# An antibody against YigI, residue by residue

The starting design is an antibody Fv that sits on a patch of loops and neighbouring strands of YigI, a bacterial medium/long-chain acyl-CoA thioesterase. All structures here are predicted, and every binding outcome is computed from them rather than measured.

Target: MDIVSRVQESFDRQTFLKSMGARLDTVEEGKVSIYLEKNENLTQQTGFLHAGVTTSIADSAAGYAALTMLPEGCEVLSIEFKVNLLRPAASDRFLATGRVIKAGKQVSVVEADVVDLDSGKQVLQFQGTMIAVNP

Starting design: VH: QVQLVQSGAEVKKPGASVKVSCKASGYTFTDYLMHWVRQAPGQGLEWMGRIDAEDGATKYAPRLQDRVTMTRDTSTSTVYMELSSLRSEDTAVYYCARQSVYYGVPFDVWGQGTTVTVSS VL: DVVMTQSPLSLPVTLGQPASISCKSSQSLQKLNGNNYLNWFQQRPGQSPRRLIYKGSNRDSGVPDRFSGSGSGTDFTLKISRVEAEDVGVYYCMQNLQLPFTFGQGTRLEIK

Predicted complex (target, then binder):
């Protein structure tokens, strides 16, 4: 199974991301992007996209980037991550892009950013550590 | 009151450059992108590009990217558009128009327009 | 580039009568959240464009309620329920789905 189909099948089982309306955008070896549009069910109390939403698509994009570097049959779990919320996610359209910094056999170091596609501004920076499961 | 005030009309010869200014007032300049849109006589509207007032990042229309440069000066809340190697088909009214970084819907406010005439 | 096609290009209308302007895009302007990345502008003679409608159907502040936008996906309509003398000008649709932003050719509205 190619990496695009592998990631797409896993993404299709992510009920949380699907409930947000997130969609897989691009899949490349070590780099995966996830597209999301803001809607009223995803906002915090002042009308901006909730920080949990941008964090979730960044985490998933980074995790899938790590998955593309692992043997078929492996899954990925996040061990830890840190995010910096750089700007309010105030507009409509967002793209999370995850990429592998270092692909280890068991542990991968990953990063991601979330960009507001209407303005081109980065709203979130993510760095994390992923672990391979069931090789 | 929110305003975008542009520099005055220009007459240029082919091969020259023109630099049009757009001064913003009445709002936080760095919260907006500034776009440039031009309109040749009797013609429709053509998007030329945009600049981010905060960090100066630009995006240009592919047709113009080799000839257009946009800059800004945050101390004067002013955006500049320079078009080089002018041709007669560059004769147009040039507009600036803003887009909120936060709400994303473009062109709620336009400048008054600057007529640029390119003639030999 | 997304191609925007307006019809008619010239629209003579009797005062007090309705007017309707069509705008079609070469690809869907609608996204999952239901938003349409389509805007309508009015340009009165000798003036800058003024935004009337954003996101397909939302009327800007200060725009009379005789203006309405409708449609979705690739087909959009601007309606004026009762044309007034100050409505003379050229109307443009514009997509903001992707750069470069692109405009329709314009519809010139005139009073008969």
């Amino acid at each position: 199974m190619d990496i695009v189909s592998r990631v797409q099948e896993s993404f299709d089982r992510q009920t949380f991301l699907k409930s947000m309306g997130a969609r897989l955008d691009t899949v490349e070896e070590g780099k995966v992007s996830i597209y999301l549009e803001k809607n009223e069910n995803l906002t915090q109390q002042t009308g901006f996209l909730h920080a949990g939403v941008t964090t979730s698509i960044a985490d998933s994009a980074a995790g899938y980037a790590a998955l593309t570097m692992l043997p078929e049959g492996c899954e990925v779990l996040s061990i830890e991550f840190k995010v910096n919320l750089l700007r309010p996610a105030a507009s409509d359209r967002f793209l999370a892009t995850g990429r592998v910094i270092k692909a280890g056999k068991q542990v991968s170091v990953v990063e991601a950013d979330v960009v507001d596609l209407d303005s081109g501004k980065q709203v979130l920076q993510f760095q994390g550590t992923m672990i391979a499961v069931n090789p | 009151q929110v305003q975008l005030v542009q520099s005055g009309a220009e007459v240029k010869k082919p091969g020259a450059s023109v630099k049009v200014s757009c001064k913003a007032s009445g709002y936080t300049f760095t919260d907006y992108l500034m776009h440039w849109v031009r309109q040749a006589p009797g013609q429709g509207l053509e998007w030329m590009g945009r600049i981010d007032a905060e960090d100066g990042a630009t995006k240009y229309a592919p047709r113009l990217q080799d000839r257009v440069t946009m800059t800004r000066d945050t101390s004067t809340s002013t955006v500049y558009m320079e078009l080089s190697s002018l041709r007669s088909e560059d004769t147009a009214v040039y507009y600036c128009a803003r887009q909120s970084v936060y709400y994303g819907v473009p062109f709620d406010v336009w400048g008054q327009g600057t007529t640029v005439t390119v003639s030999s | 580039d997304v191609v925007m096609t307006q019809s008619p290009l010239s629209l003579p209308v009797t005062l007090g009568q309705p007017a309707s302007i069509s705008c079609k895009s070469s690809q869907s302007l609608q996204k999952l959240n239901g938003n349409n990345y389509l805007n309508w502008f009015q340009q009165r003679p000798g003036q800058s464009p003024r935004r009337l409608i954003y996101k397909g159907s939302n009327r800007d502040s200060g725009v009379p309620d005789r203006f309405s936008g409708s449609g979705s996906g690739t087909d959009f309509t601007l309606k004026i329920s009762r044309v007034e003398a100050e409505d003379v000008g050229v109307y443009y649709c514009m997509q903001n789905l992707q750069l470069p932003f692109t405009f329709g050719q314009g519809t010139r509205l005139e009073i008969k």

Binder residues carry H: or L: for the heavy or light chain, target residues have no prefix, and numbering is sequential along each chain.

In the heavy chain, H:Asp52 and H:Glu54 pair with Lys121, H:Arg50 reaches the backbone of Asp118, and CDR-H3 lies against Pro88, Ser91 and Ser119. In the light chain, CDR-L1 gathers around Glu37, L:Lys55 pairs with Asp92, and CDR-L3 meets Arg93. Each mutant is built on the best design so far, the incumbent, and compared with it.

## The light chain and the edge of CDR-H3

Problem: H:Tyr103 grazes Phe48, Ala90 and Ser91, while L:Asn35 brushes Asp92. What do H:Y103F and L:N35V do together?

Solution: Predicted binding is essentially unchanged, and the start remains the incumbent. H:Phe103 skims Ser91, L:Val35 has no lasting contact, and L:Tyr37 gains a hydrogen bond to Arg93. Neither replaced side chain appears to contribute much here.

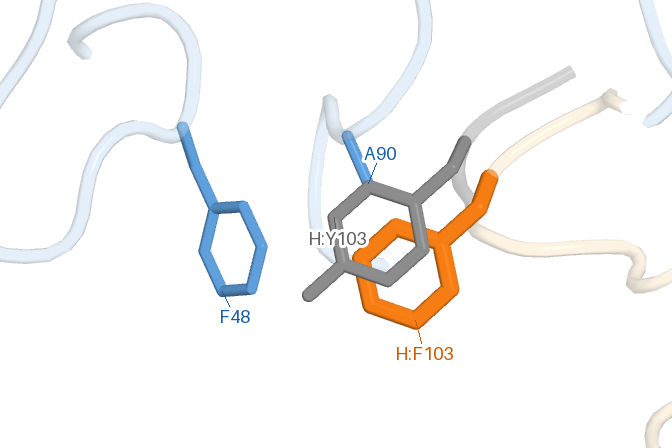
H:Y103F near Phe48 and Ala90, with the old side chain gray, the new one orange and target residues blue. Only one of the repeated predictions is pictured each time, with dashes for its possible hydrogen bonds; the text counts only contacts that most of the models share.

Problem: L:Tyr37 rests against Arg93. What happens with L:Y37L?

Solution: Predicted binding is reduced, so the mutation is dropped. No reliable pose emerges, but leucine may be a poor substitute for a long, flat, hydroxyl-tipped side chain beside arginine.

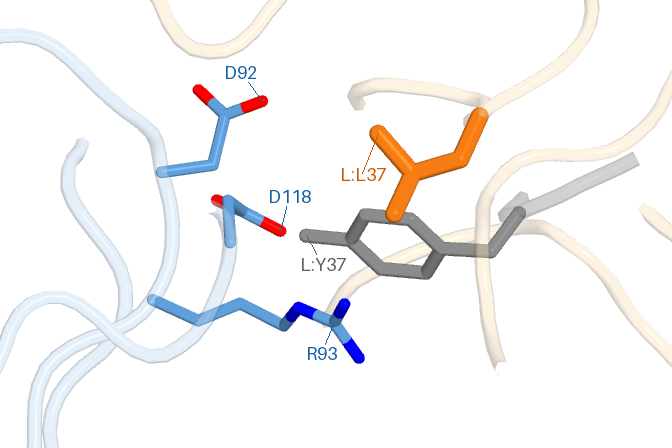
L:Y37L with Asp92, Arg93 and Asp118.

Problem: L:Leu97 hydrogen-bonds through its backbone to Arg93, the residue L:Tyr37 leans on. What if L:L97E accompanies L:Y37L?

Solution: The modelled interface deteriorates, and neither mutation is kept. The pose is uncertain, and since losing the tyrosine is harmful alone, this says little about the glutamate.

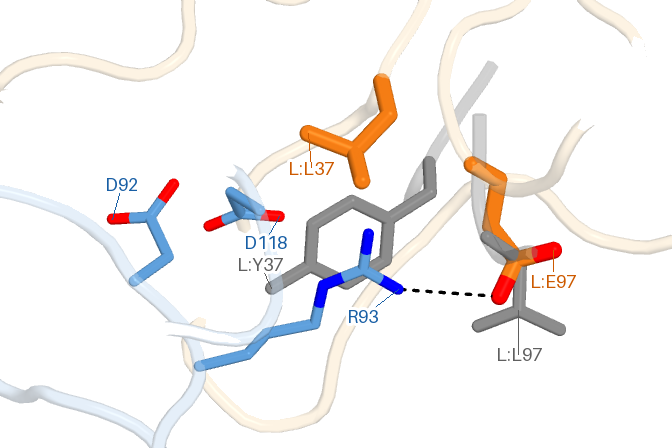
L:Y37L and L:L97E with Asp92, Arg93 and Asp118.

Problem: How does L:L97F fare alone, at the position whose backbone holds Arg93?

Solution: It reduces predicted binding, and the incumbent stands. A bulky ring might crowd that backbone contact, though the complex is too uncertain to tell.

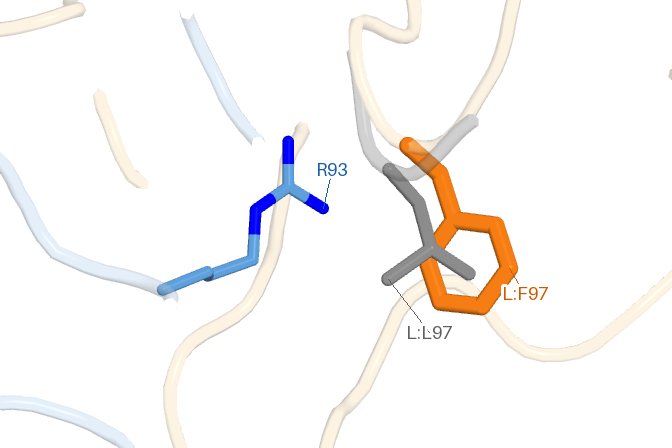
L:L97F beside Arg93.

Problem: L:Leu32 lies against Arg23 and makes a backbone hydrogen bond to Glu37. What does L:L32Y change?

Solution: The modelled interface improves, and this mutant becomes the incumbent. L:Tyr32 keeps those contacts and also covers Tyr35 and Glu37. Its broad ring probably fits this strand surface more fully than leucine does.

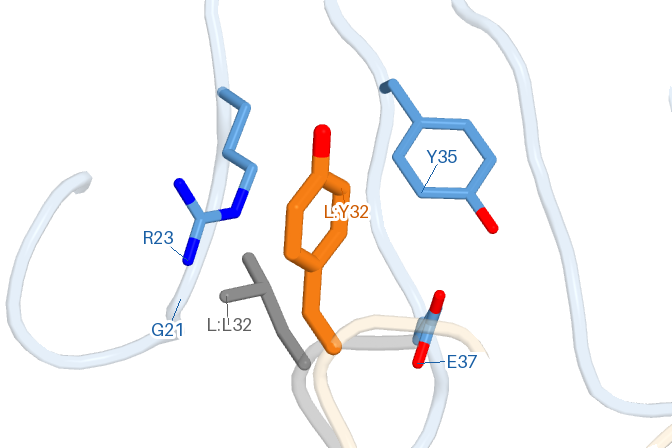
L:L32Y among Gly21, Arg23, Tyr35 and Glu37.

## The heavy chain at Lys121 and Ser91

Problem: H:Asp52 sits against Lys121 in a salt bridge, while H:Gly104 only just reaches Ser91 and Asp118. What follows from H:D52R with H:G104H?

Solution: Predicted binding is greatly reduced, and both are discarded. The binder cannot be placed reliably. Repulsion between arginine and Lys121 is plausible, as is crowding by histidine, but the effects cannot be separated.

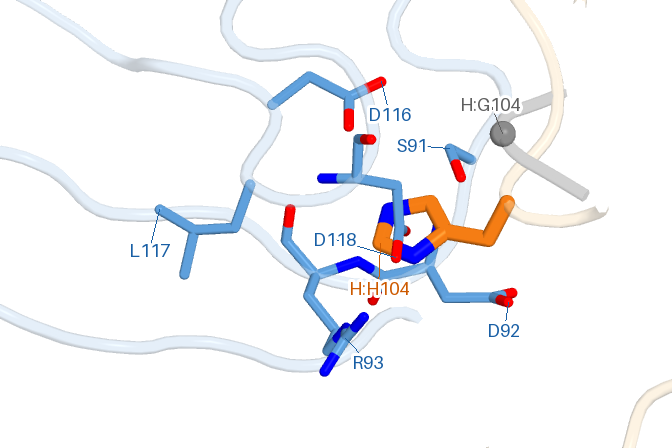
H:G104H laid onto the earlier design's pose, with Ser91, Asp92, Arg93, Asp116, Leu117 and Asp118.

Problem: H:D52E lengthens the acid that pairs with Lys121 by one methylene group. How does the interface respond?

Solution: The modelled interface deteriorates sharply, so aspartate stays. There is no trustworthy pose to inspect, but with the charge preserved, the result suggests that reach and geometry matter here.

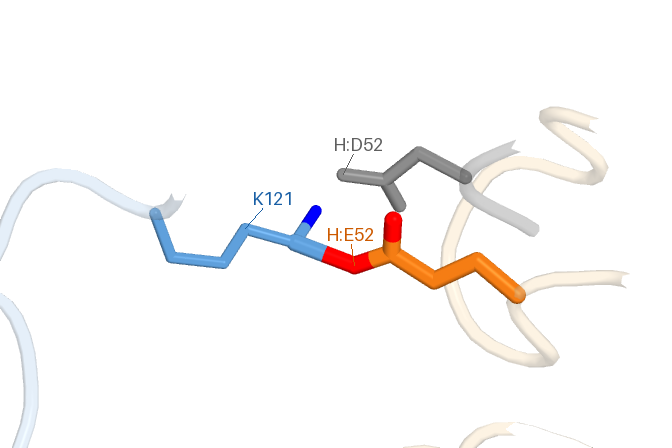
H:D52E next to Lys121.

Problem: H:Gly104 makes glancing contact with Ser91 and Asp118. What is the effect of H:G104P?

Solution: Predicted binding is improved, giving a new incumbent. H:Pro104 nestles against Ser91, Asp92 and Asp118, although H:Tyr102 loses its backbone hydrogen bond with Ser91 and H:Tyr103 its packing on Ala90. The compact ring probably fills a gap and may stiffen the loop.

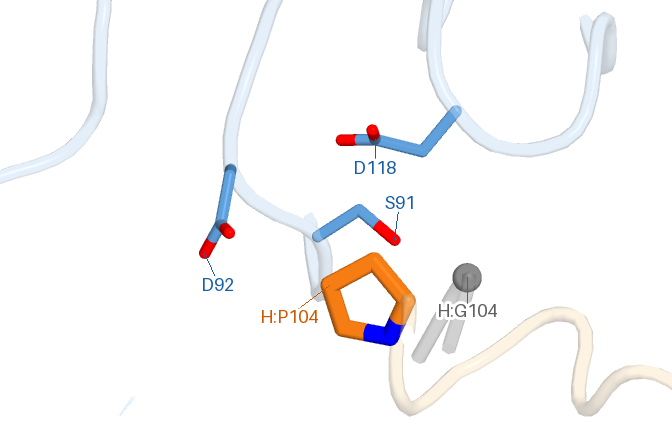
H:G104P with Ser91, Asp92 and Asp118.

## The loops facing Glu37, Ala90 and Arg93

Problem: H:Tyr102 now covers Pro88 and Ala90, and L:Lys31 lies along Glu37. What comes of H:Y102N with L:K31L?

Solution: The modelled interface improves, and both carry forward. H:Asn102 only brushes Ala90, while L:Leu31 contacts Glu37 and Arg93. L:Tyr37 gains packing and a hydrogen bond with Asp118, and the L:Asn96 backbone lets go of Arg93. A closer light-chain fit may explain the gain, but neither mutation is tested alone.

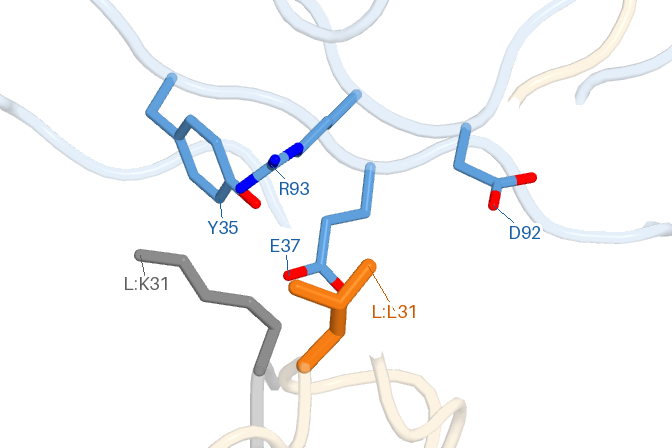
L:K31L among Tyr35, Glu37, Asp92 and Arg93.

Problem: L:Tyr32 spans Arg23, Tyr35 and Glu37, and both it and L:Asn33 make backbone hydrogen bonds to Glu37. What about L:Y32S with L:N33K?

Solution: Predicted binding is reduced, and the incumbent holds. L:Ser32 hardly reaches Glu37, L:Lys33 finds no stable partner, and H:Pro104 shifts from Asp92 to Ser91. The lost hold around Glu37 is the likely cost, and either mutation could contribute.

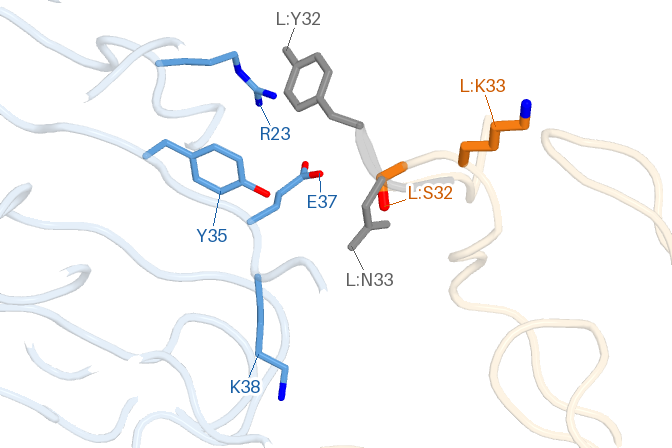
L:Y32S and L:N33K with Arg23, Tyr35, Glu37 and Lys38.

Problem: H:Tyr103 has no persistent target contact, and L:Leu97 meets Arg93 through its backbone. What do H:Y103S and L:L97D bring?

Solution: Together they improve predicted binding and enter the incumbent. L:Asp97 keeps the backbone bond and adds a salt bridge to Arg93, while H:Ser103 grazes Ser91. L:Asn35 and L:Tyr37 engage Asp92 as H:Pro104 moves from it to Ser91, and H:Gln99 and H:Val101 release Asp118 and Ser119 respectively. The charge pair is an appealing explanation, though the serine may share the credit.

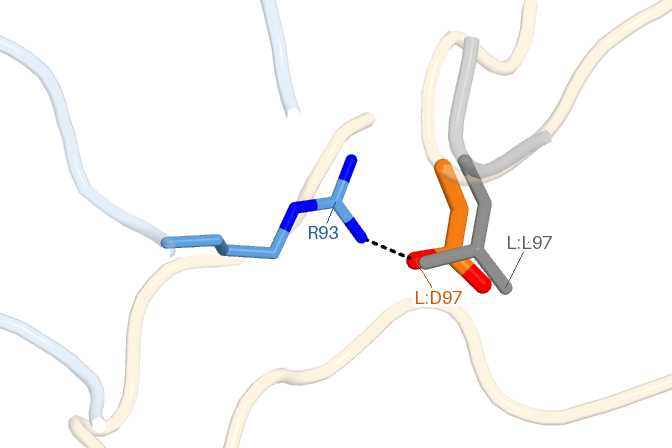
L:L97D beside Arg93.

Problem: L:Leu31 touches Glu37 and Arg93, while L:Asn33 rests on Glu37 and hydrogen-bonds to it and to the Lys38 backbone. Where do L:L31I and L:N33S lead?

Solution: Predicted binding is about the same, so neither is adopted. L:Ile31 keeps the same partners, and L:Ser33 adds a side-chain hydrogen bond to Glu37. That may offset the loss of the Lys38 bond and of the one between L:Asn35 and Asp92.

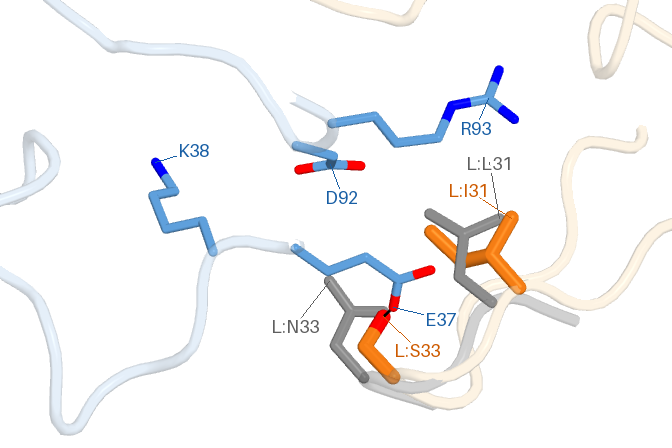
L:N33S and L:L31I with Glu37, Lys38, Asp92 and Arg93.

Problem: L:Tyr37 lies against Asp92, Arg93 and Asp118, hydrogen-bonding to both aspartates, and L:Leu31 contacts Glu37 and Arg93. How does L:Y37F with L:L31I compare?

Solution: The modelled interface deteriorates severely, and the pair is set aside. L:Phe37 still touches Asp92 and Arg93 but makes neither hydrogen bond. L:Ile31 merely skims Glu37 and Asp92, and L:Tyr32 and L:Asn33 lose packing. Because L:L31I is tolerated in the previous mutant, the missing hydroxyl is the likelier cause, though it is not isolated.

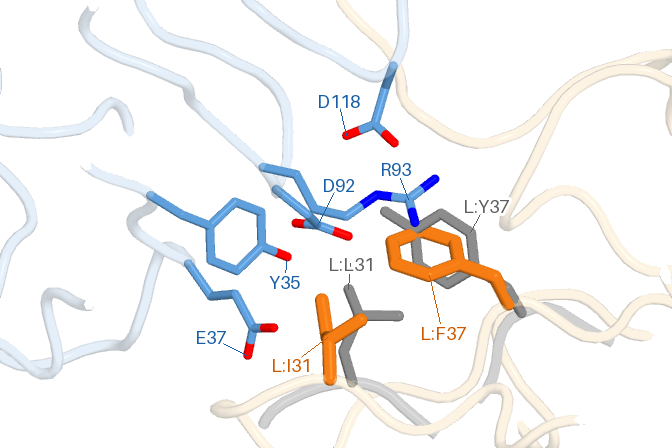
L:Y37F and L:L31I with Tyr35, Glu37, Asp92, Arg93 and Asp118.

## The heavy chain around Arg87

Problem: H:Arg50 hydrogen-bonds to the Asp118 backbone, and H:Glu54 forms salt bridges with Arg87 and Lys121. What results from H:R50I with H:E54R?

Solution: Predicted binding is strongly reduced, leaving the incumbent in place. The binder adopts a different pose, with H:Ile50 against Ser119 and H:Arg54 paired with Asp25. Reversing a charge beside a basic patch could drive this shift, as could losing the backbone bond.

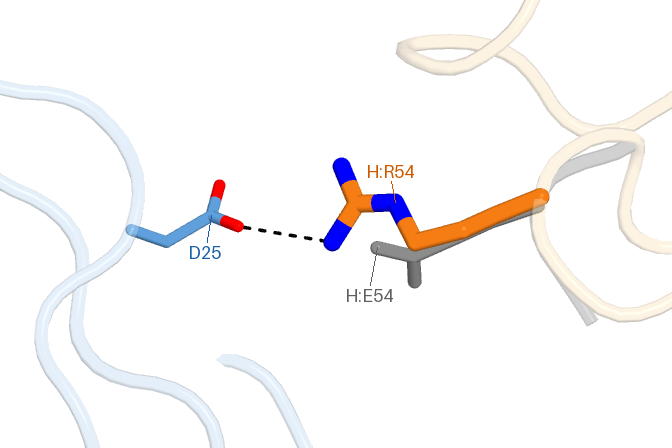
H:E54R near Asp25, with the old binder laid onto the new pose.

Problem: In the incumbent, H:Asn102 rests on Ala90. What does H:N102D do?

Solution: Predicted binding is effectively unchanged, and asparagine stays. H:Asp102 keeps the Ala90 contact and forms a salt bridge with Arg87. The contacts alone do not explain why this brings no gain.

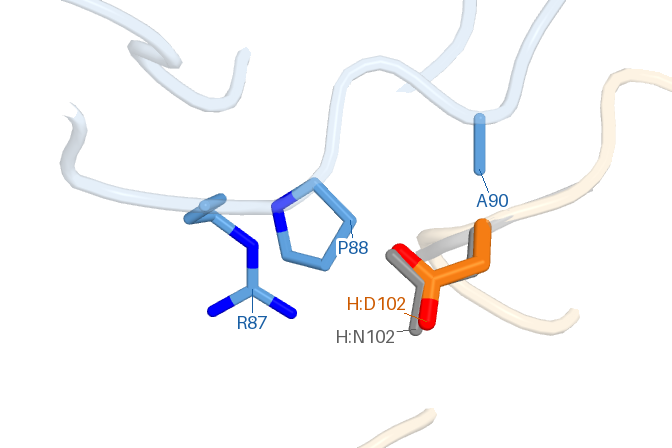
H:N102D with Arg87, Pro88 and Ala90.

## The whole interface

The best design carries H:Y102N, H:Y103S, H:G104P, L:K31L, L:L32Y and L:L97D. Its predicted binding is greatly improved over the start, and its interface is modelled with confidence.

Final design: VH: QVQLVQSGAEVKKPGASVKVSCKASGYTFTDYLMHWVRQAPGQGLEWMGRIDAEDGATKYAPRLQDRVTMTRDTSTSTVYMELSSLRSEDTAVYYCARQSVNSPVPFDVWGQGTTVTVSS VL: DVVMTQSPLSLPVTLGQPASISCKSSQSLQLYNGNNYLNWFQQRPGQSPRRLIYKGSNRDSGVPDRFSGSGSGTDFTLKISRVEAEDVGVYYCMQNDQLPFTFGQGTRLEIK

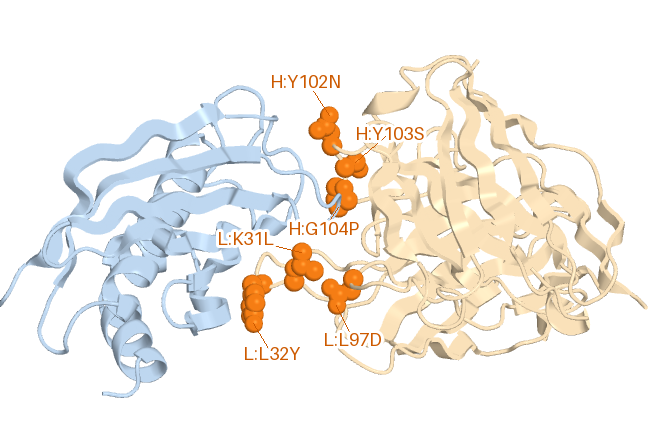
The final complex, with the target pale blue, the binder pale orange and side chains that differ from the start as orange spheres.

On the light chain, the predictions favor L:Tyr32 spread across Arg23, Tyr35 and Glu37, and L:Tyr37 with its ring on Arg93 and its hydroxyl at Asp92 and Asp118. They also favor aliphatic L:Leu31 and the short acid L:Asp97 beside Arg93, though each arrives with a heavy-chain mutation. A small polar residue such as L:Asn33 suits Glu37.

On the heavy chain, they favor H:Asp52 and H:Glu54 facing the basic patch of Lys121 and Arg87, H:Arg50 at the Asp118 backbone, and compact H:Pro104 against Ser91 and Asp118. H:Asn102 and H:Ser103 suggest that aromatic rings are dispensable at those positions.

The predictions argue against lengthening H:Asp52, putting positive charge opposite the basic patch, trimming either light-chain tyrosine, or placing phenylalanine at light-chain position 97. Overall, they favor close packing and charges of the right reach, since an extra salt bridge does not always improve predicted binding.